Designing a nanobody against KhpA

The target was the RNA-binding protein KhpA from Candidatus Levybacteria, possibly a single domain of it. The site spanned helices and neighbouring strands, mixing positively charged side chains with hydrophobic ones.

Target sequence: MKDKLVTLVKSIVEQEDKVEVEESSEGGVVNLTIKVDPEEIGKVIGKGGKVIKSLRNVMKIAAMKQNIKVFVNLAENPQ

Starting nanobody: EVQLQESGGGLVQAGGSLRLSCAASGSSIRNYDAGWYRQAPGKQREVVAVILSNGIISYVDSVKGRFTISRDNAKNTVYLQMNSLKPEDTAVYYCNVEYLGLTQRDEWGKGTLVTVSS

Co-folded model of the target and the binder:
């Protein structure tokens, strides 16, 4: 799941080298946390949250095929 | 906070039908993704169907063509119509909704038992 999300985010941002995805598991959920250049957070969110919602939709459908429940979030602390 | 209560489970013969309901209270679930999950005895909980807030629907292959997920936002309720039931569909069925705010999180119902006899 992590590598798919990295690939998707890299297609959205210009500074691909700053894209990181942290993966953790808690309570039967795989949590994916996106880290990007702070100046590009708005690109990952998109107008009206449409980009982050699309990322969540794609990841949810992909995870469903593997019977994995996934959450996709942005990191709280932009650096 | 959203609270979920499933209903409509029971004992049914193979080939029969049931309609599960998941009533939400506390807040509107209009902008949540929703889904149905099931857990058979001794097995891991598995996804059955999802309905996203934008209307996209997806099913696990084993229920495609037999189960239909839907939602009624005016009633704050998610449904699972289950047709052509098989003994392997026997499980506790759980409703789940996912909040799509800044931090994604979810809420689970308590479950409703579906038993399909051969």
């Amino acid at each position: 799941m992590k590598d798919k999300l990295v690939t998707l985010v890299k297609s959205i941002v210009e500074q691909e080298d700053k894209v990181e995805v942290e993966e953790s598991s808690e309570g039967g959920v795989v949590n994916l946390t996106i880290k990007v250049d702070p100046e590009e957070i708005g690109k990952v969110i998109g107008k009206g949250g449409k980009v982050i919602k699309s990322l969540r939709n794609v990841m949810k459908i992909a995870a469903m095929k593997q019977n994995i429940k996934v959450f996709v979030n942005l990191a709280e602390n932009p650096q | 906070e959203v609270q979920l209560q499933e209903s409509g489970g029971g004992l049914v013969q193979a080939g029969g039908s049931l309609r599960l309901s998941c009533a939400a209270s506390g807040s509107s679930i209009r902008n949540y993704d929703a889904g149905w999950y099931r857990q058979a005895p001794g097995k891991q909980r598995e996804v059955v169907a999802v309905i996203l807030s934008n209307g996209i629907i997806s099913y696990v292959d084993s229920v495609k063509g037999r189960f239909t997920i839907s939602r009624d936002n005016a009633k704050n309720t998610v449904y699972l119509q289950m047709n052509s039931l098989k003994p392997e569909d026997t499980a506790v069925y759980y409703c789940n909704v996912e909040y799509l705010g800044l931090t994604q999180r979810d809420e689970w119902g308590k479950g409703t038992l579906v038993t399909v006899s051969s």

Residues are numbered sequentially along each chain, not by an antibody scheme. The nanobody's CDR2 loop lay against the target's helical N57, K60 and M64, while CDR3 reached target R56, K60 and the strand from K69 to N73. Every structure and outcome here came from computational prediction, not from the laboratory. Each mutant was compared with the reference, meaning the best design up to that point.

1. D33Q, L52Q and R105V in the binder greatly weakened predicted binding. D33 had formed a salt bridge with target K60, L52 had rested against target N57 and K60, and R105 had only grazed target F71. The mutant could not be placed reliably, so its contacts were unknown. Losing charge and hydrophobic packing together may have been costly. The starting design remained the reference.

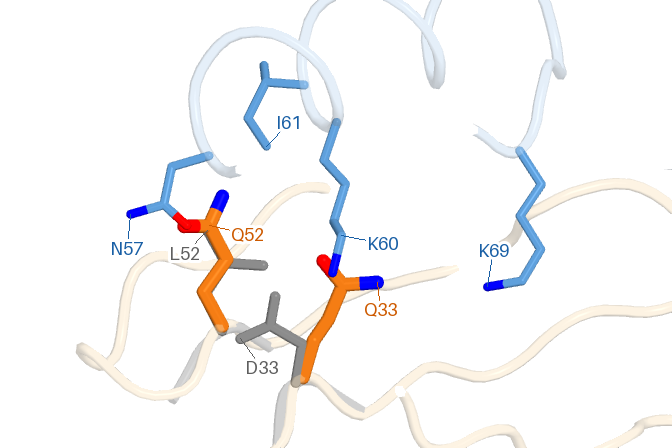
Binder L52Q and D33Q, overlaid on the reference pose near target N57, K60, I61 and K69, with old side chains gray, new ones orange and target residues blue. These views use one predicted model apiece and draw its polar contacts as dashes; the description keeps to bonds found in a majority of the models.

2. With V50E, L52N and Y59F, the modelled association deteriorated sharply. Binder V50 had packed against target M64, which Y59 scarcely reached. No dependable pose emerged, but polar side chains at 50 and 52 plausibly spoiled the hydrophobic surface facing the helix.

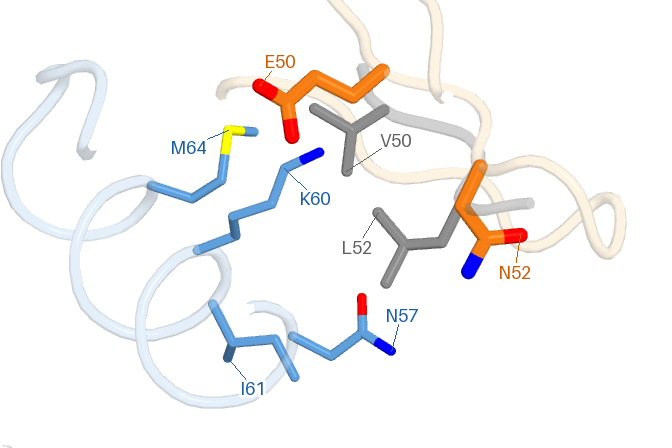
Binder V50E and L52N beside target N57, K60, I61 and M64.

3. The L100R and D106L mutant was predicted to bind far less strongly. In CDR3, the L100 backbone had hydrogen-bonded to target R56, while D106 had paired with target K69 and leaned on F71. The new arrangement was uncertain. Adding a positive charge and removing a negative one probably suited this basic surface poorly.

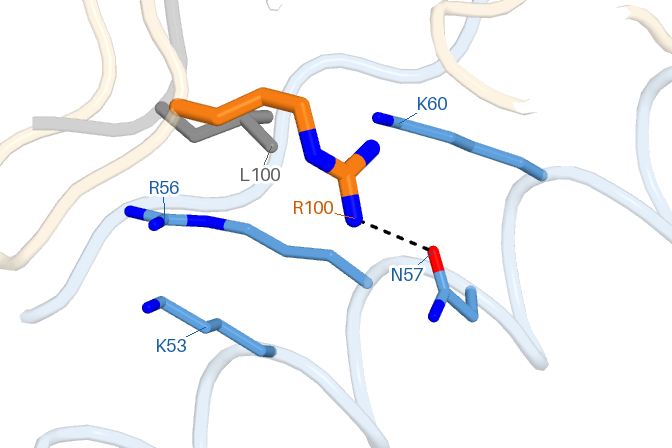
Binder L100R near target K53, R56, N57 and K60.

4. The computed effect of E98N and D106E was a large reduction in binding. Binder E98 had bridged target K60 and K69 and touched F71. Asparagine lacks that charge, and glutamate at 106 keeps its charge but lengthens the side chain. Without a trustworthy pose, neither could be singled out.

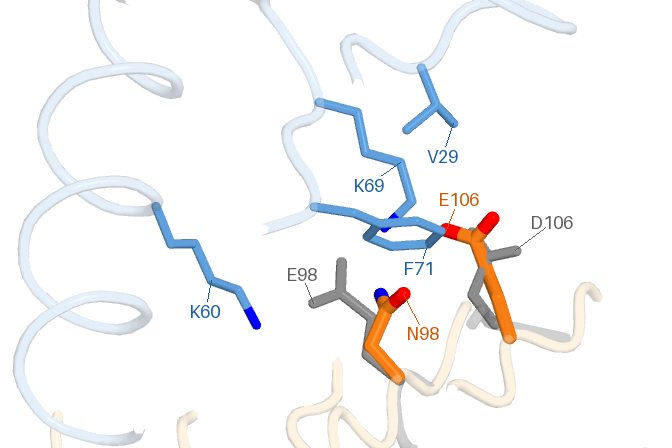
Binder E98N and D106E, overlaid on the reference pose near target K60, K69 and F71.

5. L52V and L102Y weakened predicted binding. Valine offered less reach toward target N57 and K60, and tyrosine added bulk where CDR3's L102 had merely brushed target R56 and N73. The mutant's position was unresolved, leaving the cause open.

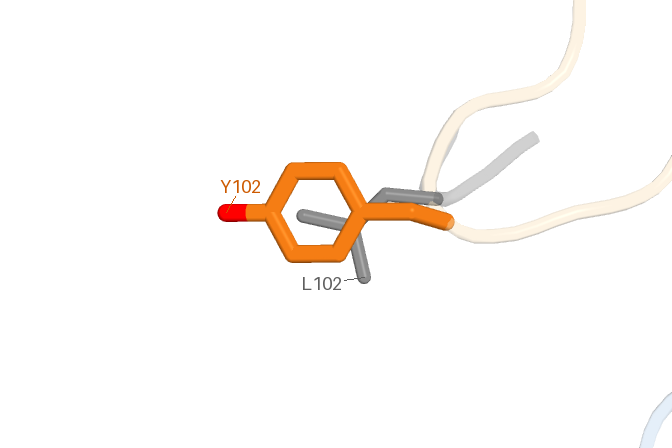
Binder L102Y, overlaid on the reference pose, with no target residue close enough to draw.

6. With L52V and D106Y, the modelled association fell steeply, and no reliable complex emerged. Tyrosine could not replace the salt bridge from binder D106 to target K69. The drop exceeded that of mutant 5, which shared L52V. This pointed toward D106Y, although the earlier mutant's L102Y clouded the comparison.

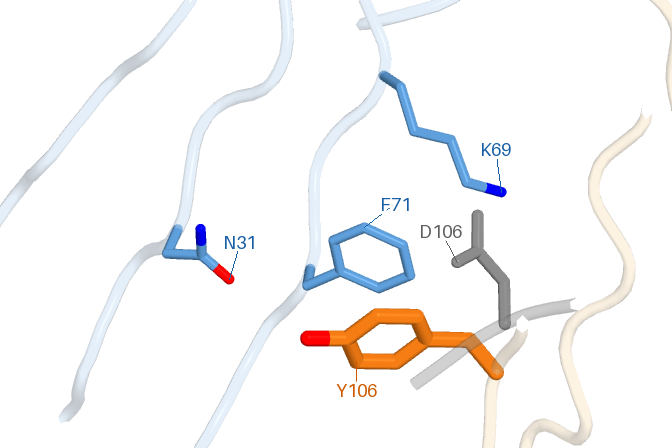
Binder D106Y beside target N31, K69 and F71.

7. The D33N, L102F and D106N mutant was expected to bind much less strongly. Its contacts could not be assigned. The asparagines kept roughly the shape of the aspartates that had paired with target K60 and K69, suggesting that charge mattered, though phenylalanine at the interface edge may have contributed.

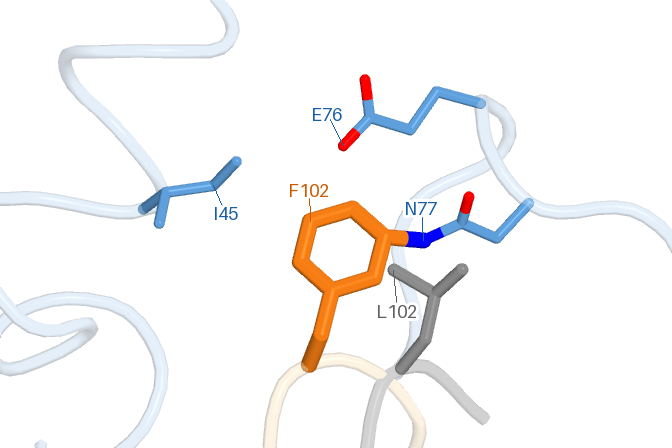
Binder L102F near target I45, E76 and N77.

8. The predicted effect of L52F, T103V and R105Y was reduced binding. Binder T103 and R105 had made only glancing contact with target N73 and F71, respectively. An aromatic ring at 52 may have fitted the helix less well than leucine, but the pose was too uncertain to tell.

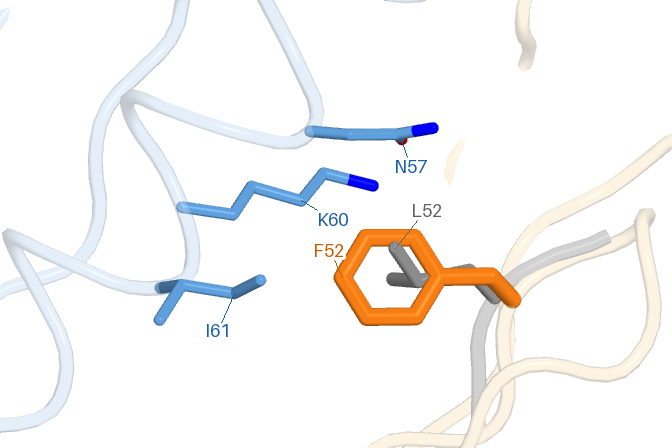
Binder L52F beside target N57, K60 and I61.

9. L102E and Q104L greatly weakened computed binding. Binder Q104 had lain against target R56 and F71, hydrogen-bonding to R56, to the V72 backbone and, through its own backbone, to N73. Leucine's side chain cannot make hydrogen bonds, a likely cost, although L102E was not tested alone and no clear pose resulted. The starting design was still the reference.

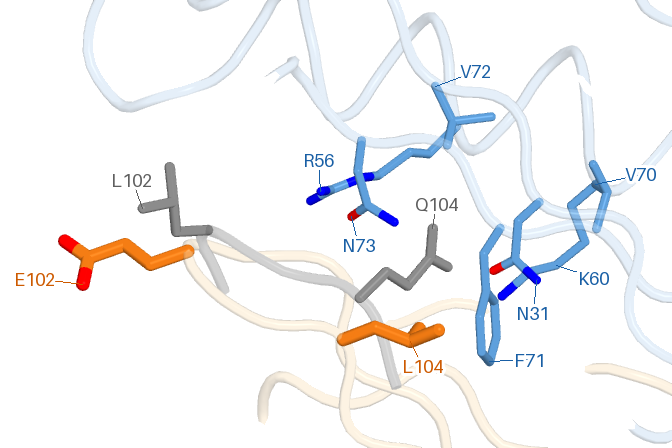
Binder Q104L and L102E, overlaid on the reference pose near target R56, F71, V72 and N73.

10. With I56G and S58E in CDR2, the modelled association improved. Binder S58 had touched target M64, whereas the longer E58 packed against both I61 and M64, presumably through its methylene groups. Binder position 56 made no lasting contact before or after. In CDR3, L102 gained a backbone-to-backbone hydrogen bond with target L74 and contact with E76. The broader interface may explain the gain, but neither substitution was isolated. Both entered the new reference.

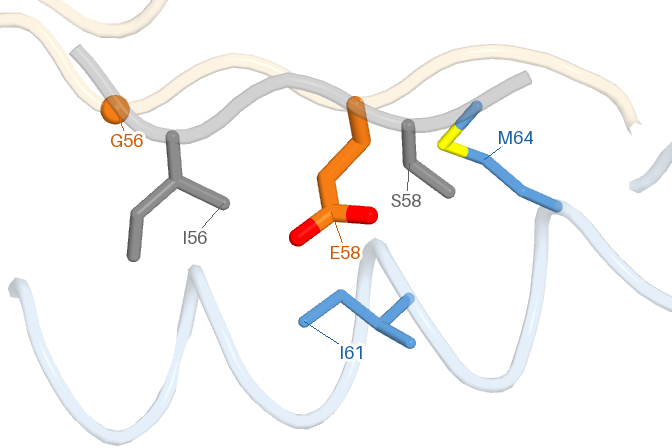
Binder S58E and I56G with target I61 and M64.

11. The D33R and R105N mutant was predicted to bind far less strongly and was set aside. Arginine put a positive charge where binder D33 had paired with target K60, while R105 had hardly engaged target F71. Repulsion or crowding was a reasonable inference, with no reliable pose to confirm it.

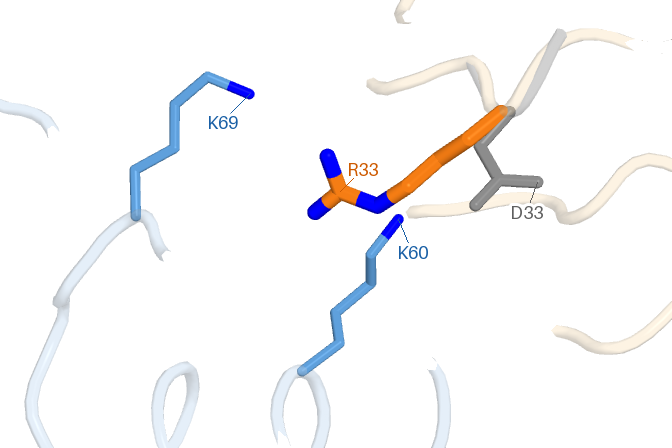
Binder D33R, overlaid on the reference pose near target K60 and K69.

12. The computed effect of D33G and L100D was an improvement. G33 gave up the salt bridge to target K60. Where L100 had offered a backbone hydrogen bond to target R56, D100 formed a salt bridge with it and touched target K53. Elsewhere, binder Y37 and S53 gained hydrogen bonds to target K60 and N57, respectively, binder L52 reached target I61, and binder Q104 lost its hydrogen bond to R56. The new charge pair and these adjustments apparently outweighed the losses, so D33 was dispensable in this setting. This mutant became the reference.

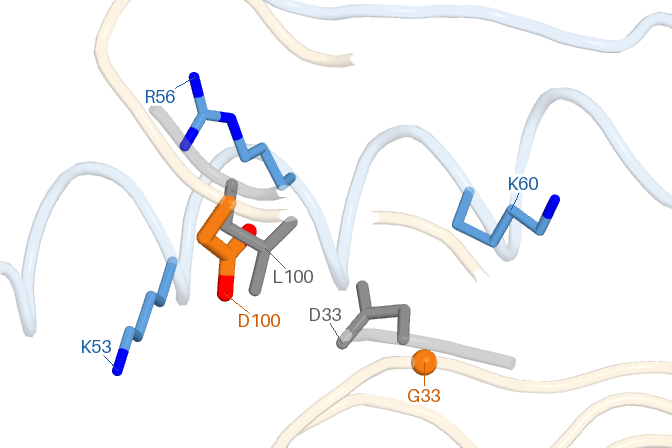
Binder L100D and D33G near target K53, R56 and K60.

13. Y32L, G33D and I57T strengthened predicted binding. The restored D33 paired with target K60 again, now with D100 also present. Framework residue Y37 moved its hydrogen bond from target K60 to K69, and the recent contacts of binder L52 with target I61 and binder S53 with target N57 disappeared. Binder positions 32 and 57 had no persistent target contact in either design. The recovered salt bridge was the simplest explanation, though indirect effects on the loops remained possible. All three substitutions were carried forward.

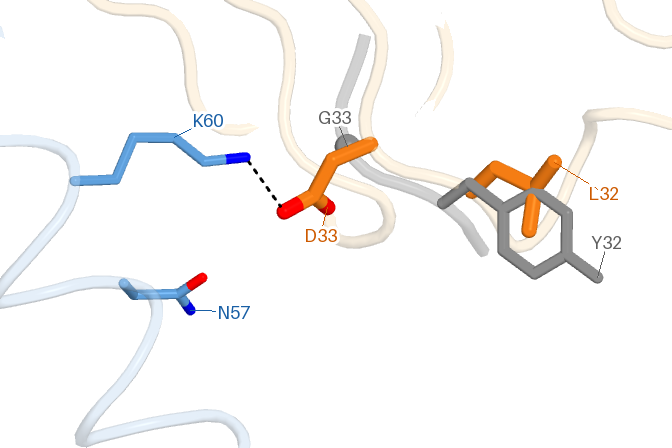
Binder G33D and Y32L near target N57 and K60.

14. With E98W and D106I, the modelled association deteriorated severely. Hydrophobic side chains replaced the acids that had engaged target K60, K69 and F71, and the binder could no longer be placed with confidence. Any packing on F71 presumably failed to repay the lost salt bridges.

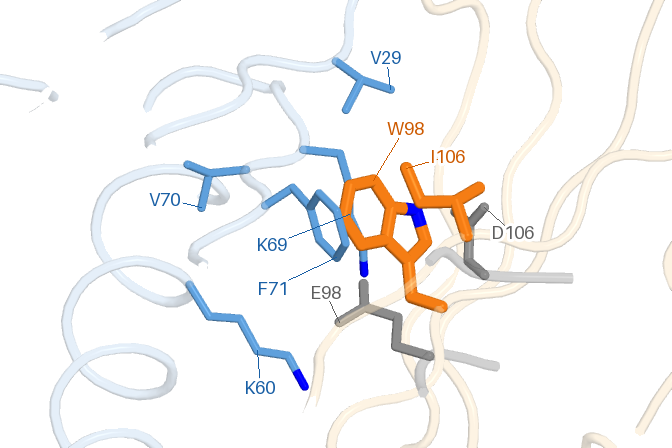
Binder E98W and D106I near target K60, K69, V70 and F71.

15. The E98I and Q104W mutant was expected to bind far less strongly. It removed the charge shared between target K60 and K69, along with the amide that had bonded to the target V72 backbone. Either loss, or tryptophan's bulk, could have been responsible, and the new contacts remained undetermined.

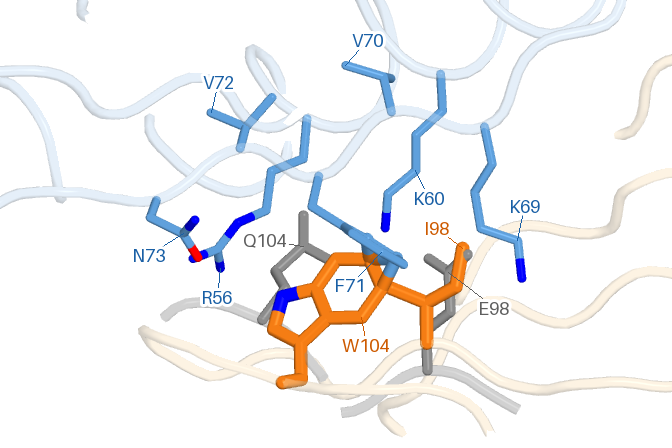
Binder Q104W and E98I near target R56, K60, K69, F71 and V72.

16. The predicted effect of E98W and D106L was a large reduction, again without a dependable pose. Leucine at 106 gave the same verdict as isoleucine in mutant 14, consistent with target K60 and K69 needing acidic partners. The reference was unchanged.

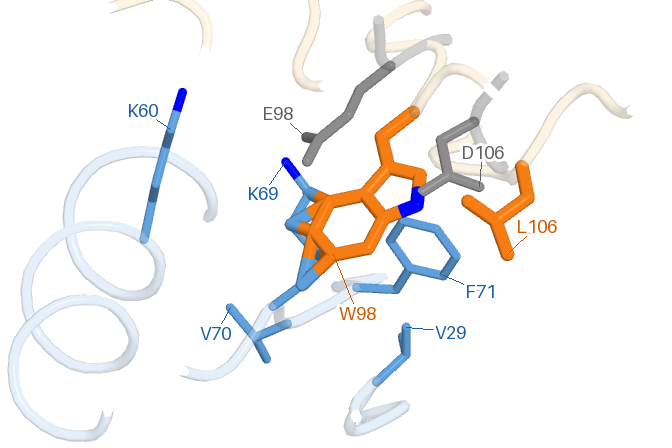
Binder E98W and D106L near target K60, K69, V70 and F71.

The best design overall was mutant 13, which had a confidently modelled interface and was predicted to bind far better than the start. Its net substitutions were Y32L, I56G, I57T, S58E and L100D.

Final nanobody: EVQLQESGGGLVQAGGSLRLSCAASGSSIRNLDAGWYRQAPGKQREVVAVILSNGGTEYVDSVKGRFTISRDNAKNTVYLQMNSLKPEDTAVYYCNVEYDGLTQRDEWGKGTLVTVSS

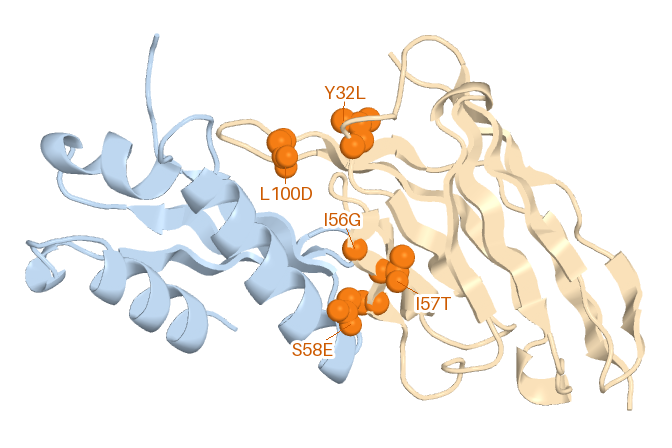
The final complex, with the target pale blue, the binder pale orange and side chains that differ from the start as orange spheres.

The predictions favored acidic binder side chains facing the target's basic ones: E98 between K60 and K69, D106 at K69, D100 at R56 and D33 at K60. Of these, D33 could give way to glycine when D100 arrived with it. Along the target strand, they favored a hydrogen-bonding glutamine at binder position 104, accompanied by backbone pairing between binder L102 and target L74. Against the helix, they favored aliphatic V50 and L52 in the binder, with a side chain at 58 long enough to reach target I61 and M64.

The predictions disfavored mutants that added positive charge at binder position 33 or 100, replaced E98 or D106, made 104 hydrophobic, put an acid at 50, or exchanged L52 for a polar, smaller or aromatic residue. Because substitutions always came in groups, these preferences were inferred from combinations and not established position by position.